Client: The target is a rhodanese-like domain-containing protein from Bacillota: MGQTISQTDFEALMTIKKINIIDVREEHEYHLGHIPNVLNIPLSRLSTSLDQFKQDETYYLVCQSGGRSQMACMMLAQLGINAINVQGGMMEWRGPIE
The starting antibody Fv is: VH: QVQLVESGPEMRKPGESLKISCKTSGYSLRKFGIAWVRQLPGKGLQWMGIILPYISEIRYHPSVQGHVTMSTDSSLTTAYLQWSSLKASDTGIYYCARGFDDESPEDPFESWGQGTLVTVSS VL: DIQLTQSPDSLAVSLGERATINCKSSQSLLGISSGLDNLAWYQHKSGQPPKLLFFWGKFRYSGVSDRFSGSGSGTDFTLTIDNLQAEDVALYYCQHLSDESSNFGQGTKLEIK

Backbone model:
Amino acid sequence: MGQTISQTDFEALMTIKKINIIDVREEHEYHLGHIPNVLNIPLSRLSTSLDQFKQDETYYLVCQSGGRSQMACMMLAQLGINAINVQGGMMEWRGPIE
Amino acid sequence: QVQLVESGPEMRKPGESLKISCKTSGYSLRKFGIAWVRQLPGKGLQWMGIILPYISEIRYHPSVQGHVTMSTDSSLTTAYLQWSSLKASDTGIYYCARGFDDESPEDPFESWGQGTLVTVSS
Amino acid sequence: DIQLTQSPDSLAVSLGERATINCKSSQSLLGISSGLDNLAWYQHKSGQPPKLLFFWGKFRYSGVSDRFSGSGSGTDFTLTIDNLQAEDVALYYCQHLSDESSNFGQGTKLEIK
């Protein structure tokens, strides 16, 4: 299992500094409601979008329940990309939605 | 912690009914599906099917379609595998399993129950 | 329906040596859009439930020893166990993952020579 962050710590971190957040849900899920100003790279295309990741940066991954993003984080870590799973995903998100 | 706890071993005669259970701990079946996998004597693992409560679907492997029934309780904490009429060839170990996310039936199985031994003999 | 054929059906390997297990699929498991193979590997020890080793063909599940590696793509996949240990004695299965069915290979029995 890769690194994880609780919803509470994730929300607090967002208020303190700018962080890289990736929504790995499919486009239709993203368009029904997502965290504002967050890039969508669906899991179904993540492995063919690796050029969008920098190895010296940290990425916070969000999906619906945390399961898909956990798999994505394990994959990215094995590819040398630092990724942190947001526990509980959008189901537990209490912040703004756009 | 996600745990899947199956009901205990069962002994039956051919023609009898049986319902075994897989109780979830640490999450709800509202967002998660449960697969059933069996191992018959001298055989490998065989996927039997999956119940997906969030989309109200049940998918059976053809070899067990019409022979078994998959269901859940109304509180969505327990999945069931049921036979109305057991055959001796049903003797085996039955596992429940789930993936990472119940929105994808294509997930590998991260969590497994301990297995239920079902023995069917005269 | 997709069929998985493992080879060999059984093998015996000396402690400290390498074990190689192959899995062949009747159809490509490579996702056209995703670029990911819909294949998993499991270890099944007597008296225990199966344990996930690899997902998407070659990505190691958390806690799995780095002595294990998964490789291959499309129709041909390989599980390799380096520096074989006594605790590696088990049955090994590949599994294809599909929204219609998720069948296992027939299994490969690994023993210490």
């Amino acid at each position: 299992m890769g690194q994880t962050i609780s919803q509470t710590d994730f929300e607090a971190l967002m208020t303190i500094k700018k962080i890289n957040i990736i929504d790995v849900r499919e486009e239709h899920e993203y368009h029904l409601g997502h965290i504002p100003n967050v890039l969508n790279i669906p899991l179904s295309r993540l492995s063919t979008s690796l050029d969008q990741f920098k190895q010296d940066e940290t990425y916070y991954l969000v999906c619906q329940s945390g399961g898909r993003s956990q798999m994505a984080c394990m994959m990215l870590a094995q590819l040398g990309i630092n990724a942190i799973n947001v526990q509980g995903g959008m189901m537990e998100w209490r912040g703004p939605i756009e | 912690q996600v745990q899947l706890v199956e009901s205990g071993p069962e002994m039956r005669k051919p023609g009898e009914s049986l319902k075994i259970s897989c109780k979830t701990s640490g999450y709800s079946l509202r967002k998660f599906g449960i697969a059933w996998v069996r191992q018959l004597p001298g055989k490998g693992l065989q996927w039997m099917g999956i119940i997906l409560p969030y989309i109200s679907e049940i998918r059976y492997h053809p070899s067990v379609q019409g022979h078994v029934t998959m269901s859940t309780d109304s509180s969505l904490t327990t999945a069931y595998l049921q036979w109305s009429s057991l055959k001796a060839s049903d003797t085996g170990i039955y596992y429940c399993a789930r993936g990472f996310d119940d929105e994808s039936p294509e997930d590998p199985f991260e969590s497994w129950g301990q297995g239920t031994l079902v023995t069917v003999s005269s | 329906d997709i069929q998985l054929t493992q080879s060999p059906d059984s093998l015996a390997v000396s402690l400290g040596e390498r074990a190689t297990i192959n899995c062949k699929s009747s159809q490509s498991l490579l996702g056209i859009s995703s670029g990911l193979d819909n294949l998993a590997w499991y270890q099944h020890k007597s008296g225990q439930p199966p344990k996930l080793l690899f997902f998407w063909g070659k990505f190691r599940y958390s806690g799995v020893s780095d002595r294990f590696s998964g490789s291959g793509s499309g129709t041909d996949f390989t599980l390799t166990i380096d520096n074989l240990q006594a605790e590696d004695v088990a049955l090994y299965y590949c599994q294809h993952l599909s929204d219609e069915s998720s069948n296992f290979g027939q299994g490969t029995k690994l023993e210490i020579k």

Consultant: Every structure and outcome here is computed, with each verdict resting on how a structure prediction model scores the interface rather than on an experiment.

Client: Numbering each chain sequentially, what happens with heavy-chain E to F at position 110 and light-chain F to W at position 55?

Consultant: Heavy-chain E110 hydrogen-bonds to target Q70, and light-chain F55, a framework residue, rests against target M71 and M74. The variant is predicted to bind far more weakly and cannot be placed reliably. A lost hydrogen bond or crowding by the larger rings could be responsible.

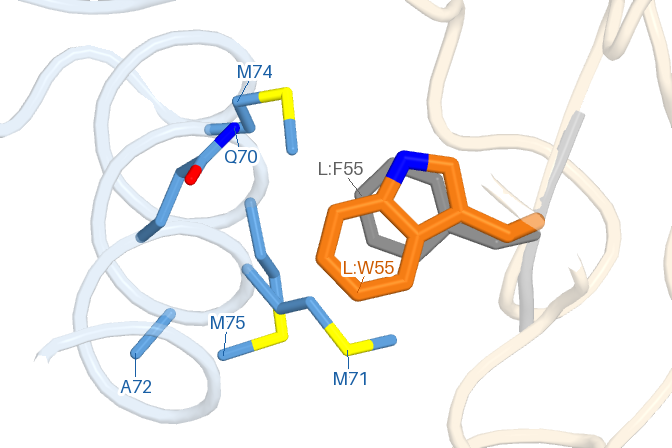
Light-chain F to W at position 55, overlaid on the earlier pose near target Q70, M71, A72, M74 and M75, with the old side chain gray, the new orange and the target blue. Throughout, dashed lines are the polar contacts of just the one model drawn; the text follows the consensus of the predictions, so the two can differ.

Client: What about light-chain F to V at position 55 with S to T at position 62?

Consultant: F55 covers those two methionines, while S62 contacts target M1 and hydrogen-bonds to its backbone. This pair is expected to reduce affinity greatly, leaving the binding geometry uncertain. Valine may be too short to replace the ring, though threonine could also contribute.

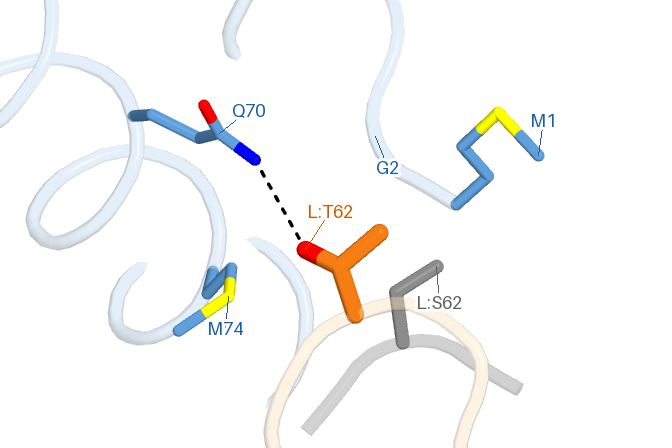
Light-chain S to T at position 62, near target M1, G2, Q70 and M74.

Client: And heavy-chain F to E at position 100 with D to N at position 107?

Consultant: In CDR-H3, F100 lies against target G67, Q70, M71 and M74, and D107 grazes M71. Predicted binding is about the same, so the starting sequence remains the working design. E100 has no stable partner, N107 brushes target R68, and heavy-chain S104 gains contact with R68, which may offset losing the ring.

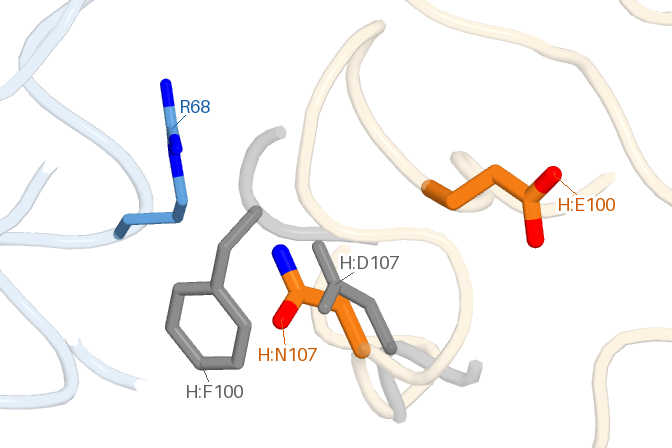
Heavy-chain F to E at position 100 and D to N at position 107 near target R68, with the old binder overlaid on the new pose.

Client: How does heavy-chain D to Y at position 101 fare with light-chain W to L at position 56?

Consultant: D101 lightly contacts target S65 and G67, while W56 sits against target L43, M71 and M75. The variant is a much poorer predicted binder, with no dependable placement. Leucine probably covers that hydrophobic patch less well, but its effect cannot be separated from the tyrosine's.

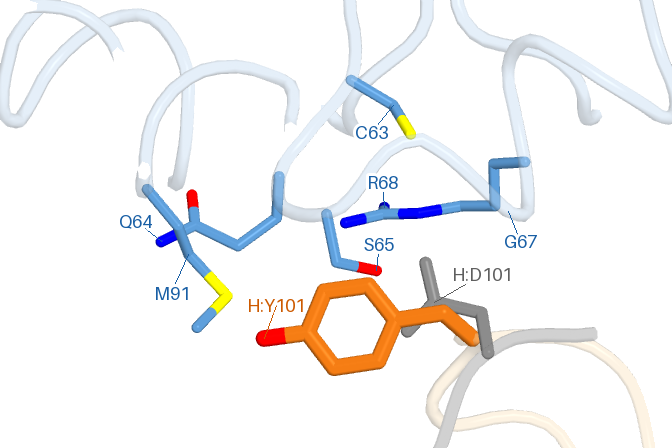
Heavy-chain D to Y at position 101, near target C63, Q64, S65, G67, R68 and M91.

Client: What of heavy-chain K to R at position 31 with light-chain F to T at position 59?

Consultant: K31 contacts target M91, and F59 lies along a target helix at M75, Q78 and L79. The pair is predicted to diminish binding, and the new contacts are unresolved. Arginine preserves the charge, so losing the ring's nonpolar surface seems the likelier cause.

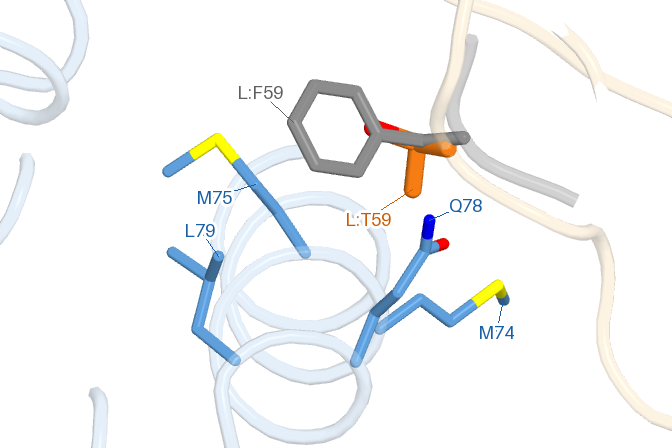
Light-chain F to T at position 59, near target M74, M75, Q78 and L79.

Client: What follows from heavy-chain R to T at position 30 and E to I at position 103?

Consultant: R30 has no consistent target contact, while E103 sits near target E29, another negative charge. This variant is predicted to bind more tightly and becomes the working design. T30 skims target M91, and I103 skims E29 and R68. Heavy-chain D102 gains contact with target S65, while heavy-chain K31 loses M91. Relief of charge repulsion is plausible, though neither swap is isolated.

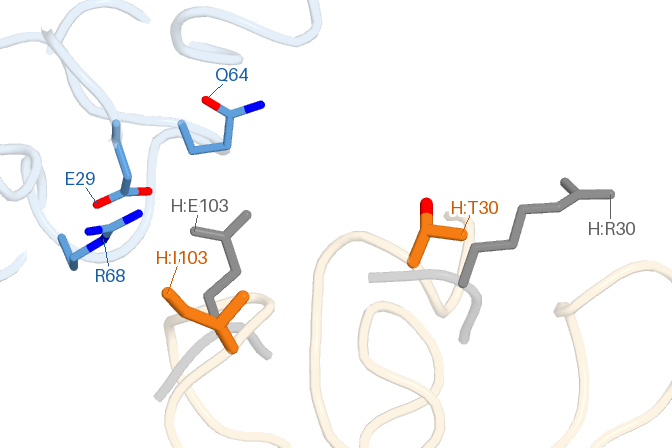
Heavy-chain E to I at position 103 and R to T at position 30, with target E29, Q64 and R68.

Client: And heavy-chain I to M at position 34?

Consultant: I34, in CDR-H1, makes no lasting contact with the target. The variant is inferior by the score. Methionine finds no target partner either, and heavy-chain K31 regains target M91, so the contacts do not explain the decline.

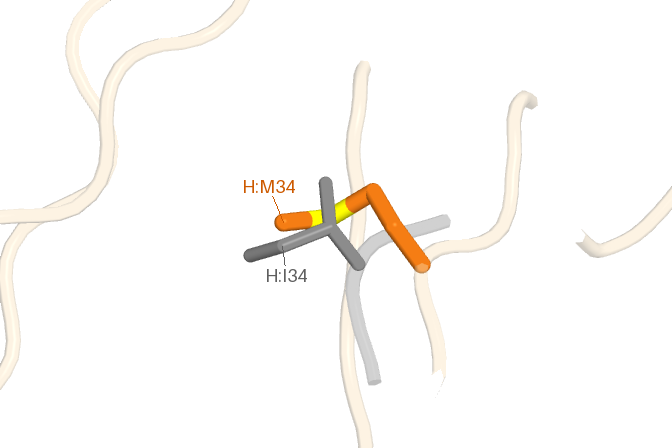
Heavy-chain I to M at position 34, with no target residue close enough to draw.

Client: What does light-chain F to A at position 55 do?

Consultant: F55 is the ring against target M71 and M74. This swap alone is expected to reduce affinity sharply, and no trustworthy arrangement emerges. Together with the tryptophan and valine variants, it suggests that these flexible, nonpolar methionines favor something of phenylalanine's size and shape.

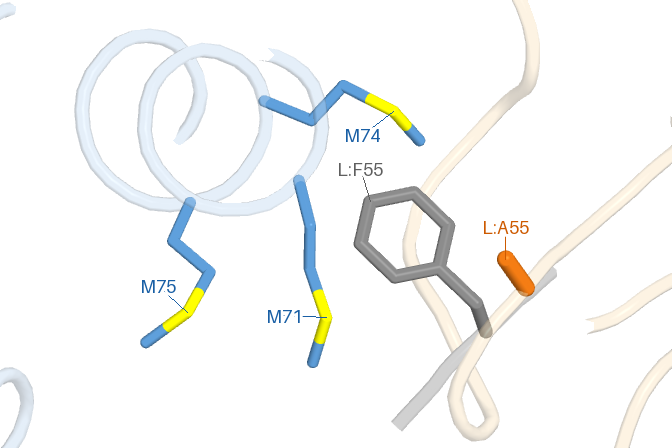
Light-chain F to A at position 55, near target M71, M74 and M75.

Client: How about heavy-chain D to L at position 101 with I to L at position 103?

Consultant: In the working design, D101 leans on target R68 and forms a salt bridge with it, while I103 grazes E29 and R68. The result is a poorer predicted binder. L101 has no steady partner, L103 only brushes R68, and heavy-chain F100 loses contact with target G67 and Q70. Removing the charge pair is the likely cost.

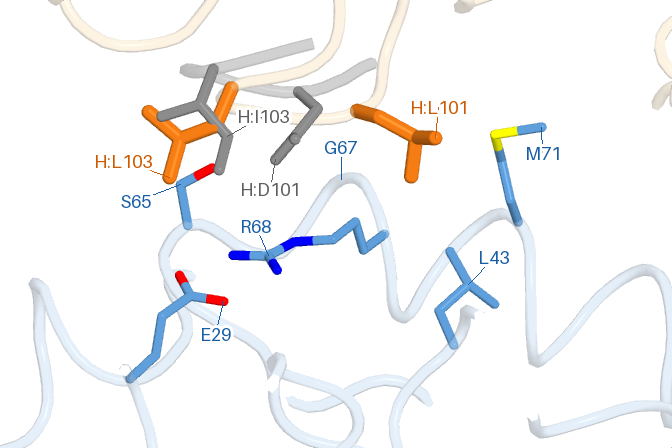
Heavy-chain D to L at position 101 and I to L at position 103, near target E29, L43, S65, G67, R68 and M71.

Client: And light-chain S to K at position 34 with L to I at position 36?

Consultant: In CDR-L1, S34 nestles against target S44, sharing a backbone-to-backbone hydrogen bond, and makes another backbone hydrogen bond to S47. L36 also contacts S47. The variant is far inferior by the score, and its placement is uncertain. A long lysine or a beta-branched isoleucine may disturb this close approach.

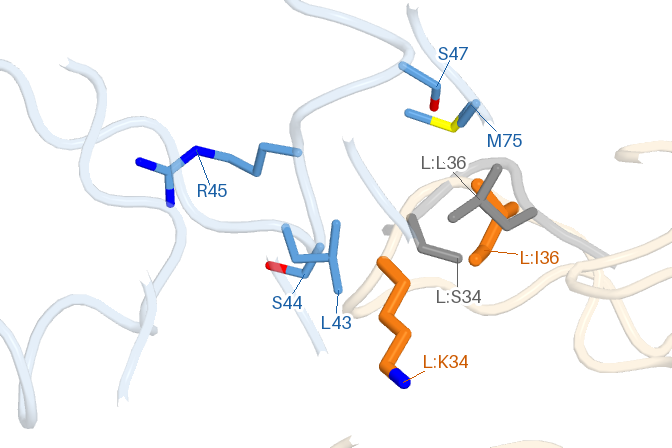
Light-chain S to K at position 34 and L to I at position 36, near target L43, S44, R45, S47 and M75.

Client: What about heavy-chain E to R at position 106 with light-chain S to T at position 101?

Consultant: Neither original residue engages the target consistently. The pair is predicted to boost binding, and both swaps enter the working design. The new residues also lack stable contacts, and heavy-chain D102 loses its contact with target S65. Contacts do not explain the gain, although a less acidic CDR-H3 might matter.

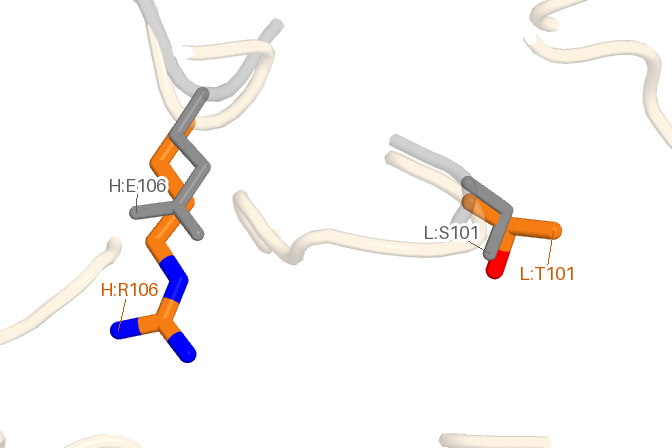
Heavy-chain E to R at position 106 and light-chain S to T at position 101, with no target residue near enough to show.

Client: How does heavy-chain D to T at position 107 fare?

Consultant: D107 only grazes target M71. The swap is expected to enhance affinity and joins the working design. T107 holds no regular target contact, and heavy-chain F100 loses contact with target G67. The benefit is presumably indirect, perhaps through loop shape, since the earlier variant containing asparagine also removes this charge without a net gain.

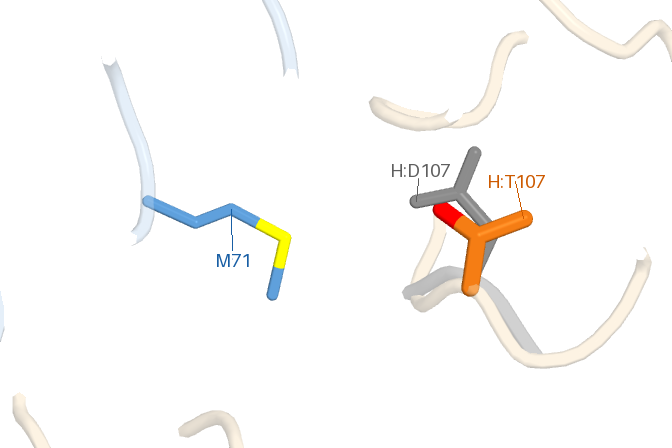
Heavy-chain D to T at position 107, near target M71.

Client: What of heavy-chain I to D at position 103 with light-chain S to N at position 34?

Consultant: I103 now rests against target R68, and S34 makes its backbone bonds to target S44 and S47. This variant is predicted to bind more weakly. D103 returns a negative charge near target E29, while N34 keeps the S44 contact and S47 bond but loses the S44 bond. Heavy-chain F100 also loses a backbone bond to R68, and light-chain S62 no longer lies against target M1. Both repulsion and lost hydrogen bonds could contribute.

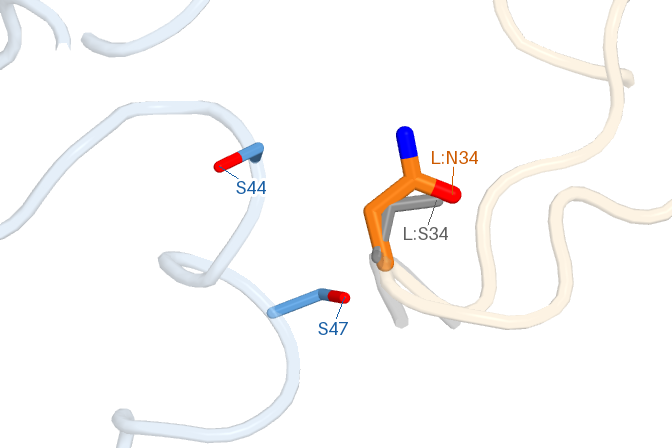
Light-chain S to N at position 34, near target S44 and S47.

Client: And heavy-chain G to A at position 33 with I to M at position 34?

Consultant: Neither has a stable target partner. Predicted binding is essentially unchanged, so the working design stays. The new residues gain no steady contacts, and heavy-chain F100 loses its backbone bond to target R68. The contacts leave unclear why methionine is tolerated here but not earlier; the alanine or the intervening swaps may matter.

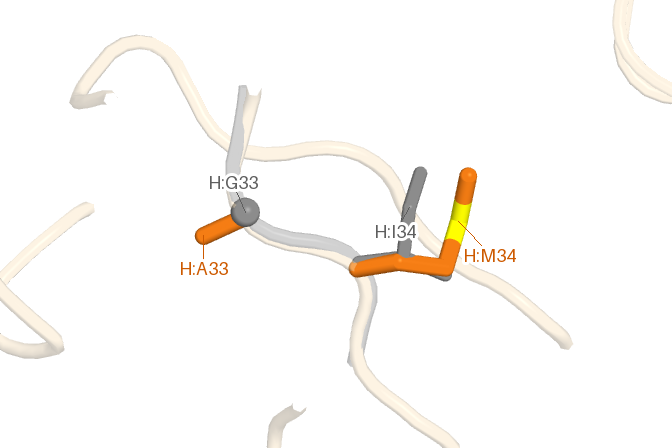
Heavy-chain G to A at position 33 and I to M at position 34, with no target residue within drawing range.

Client: What does heavy-chain D to S at position 101 do?

Consultant: D101 contacts target R68 and forms the salt bridge. The swap is predicted to diminish binding. Serine only brushes R68, which supports the inference that a negative charge is useful here.

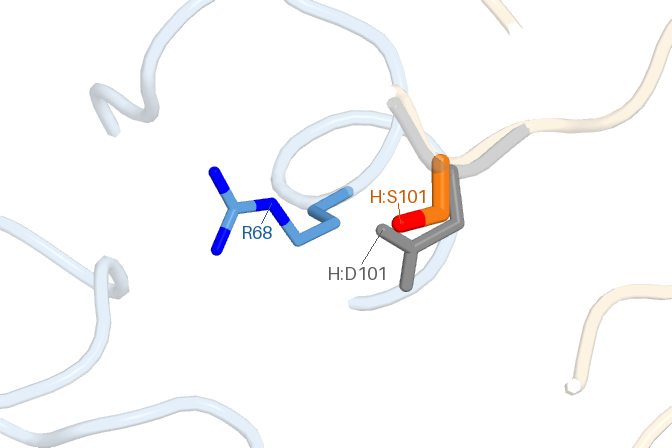
Heavy-chain D to S at position 101, near target R68.

Client: Which design is best overall?

Consultant: It carries heavy-chain R to T at position 30, E to I at position 103, E to R at position 106 and D to T at position 107, plus light-chain S to T at position 101. It is a far better predicted binder than the start, with a confidently modelled interface: VH: QVQLVESGPEMRKPGESLKISCKTSGYSLTKFGIAWVRQLPGKGLQWMGIILPYISEIRYHPSVQGHVTMSTDSSLTTAYLQWSSLKASDTGIYYCARGFDDISPRTPFESWGQGTLVTVSS VL: DIQLTQSPDSLAVSLGERATINCKSSQSLLGISSGLDNLAWYQHKSGQPPKLLFFWGKFRYSGVSDRFSGSGSGTDFTLTIDNLQAEDVALYYCQHLSDETSNFGQGTKLEIK

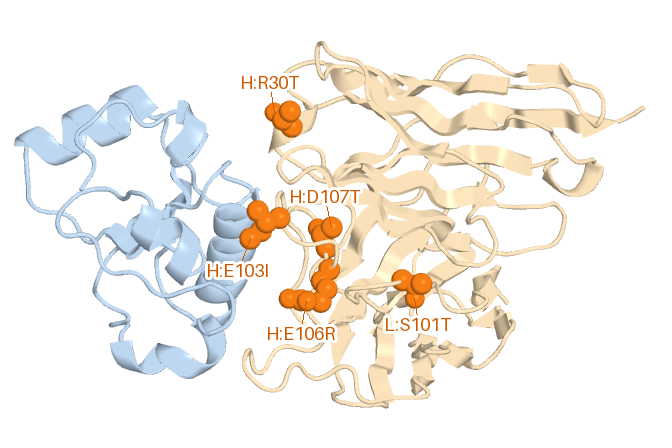
The whole final complex, with the target pale blue, the binder pale orange and side chains that differ from the start as orange spheres.

Client: So what does this target want from a binder?

Consultant: The predictions favor aromatic cover over the target's helical M71, M74 and M75, supplied by light-chain F55, W56 and F59. The evidence is clearest for F55, the only one changed alone. They also favor a small serine at light-chain position 34, with L36 beside it, against target S44 and S47.

On the heavy-chain side, they favor acidic D101 facing target R68 and an uncharged residue such as isoleucine at position 103. In the final model, heavy-chain D102 also pairs with R68, K31 pairs with target E92, and Y54 and E110 hydrogen-bond to target Q64 and Q70 respectively, though no variant isolates these contributions. Heavy-chain F100 looks more replaceable than its broad contact suggests.

The predictions argue against shrinking the light-chain rings, enlarging light-chain position 34 or 55, removing the charge at heavy-chain position 101, or placing an acid near target E29.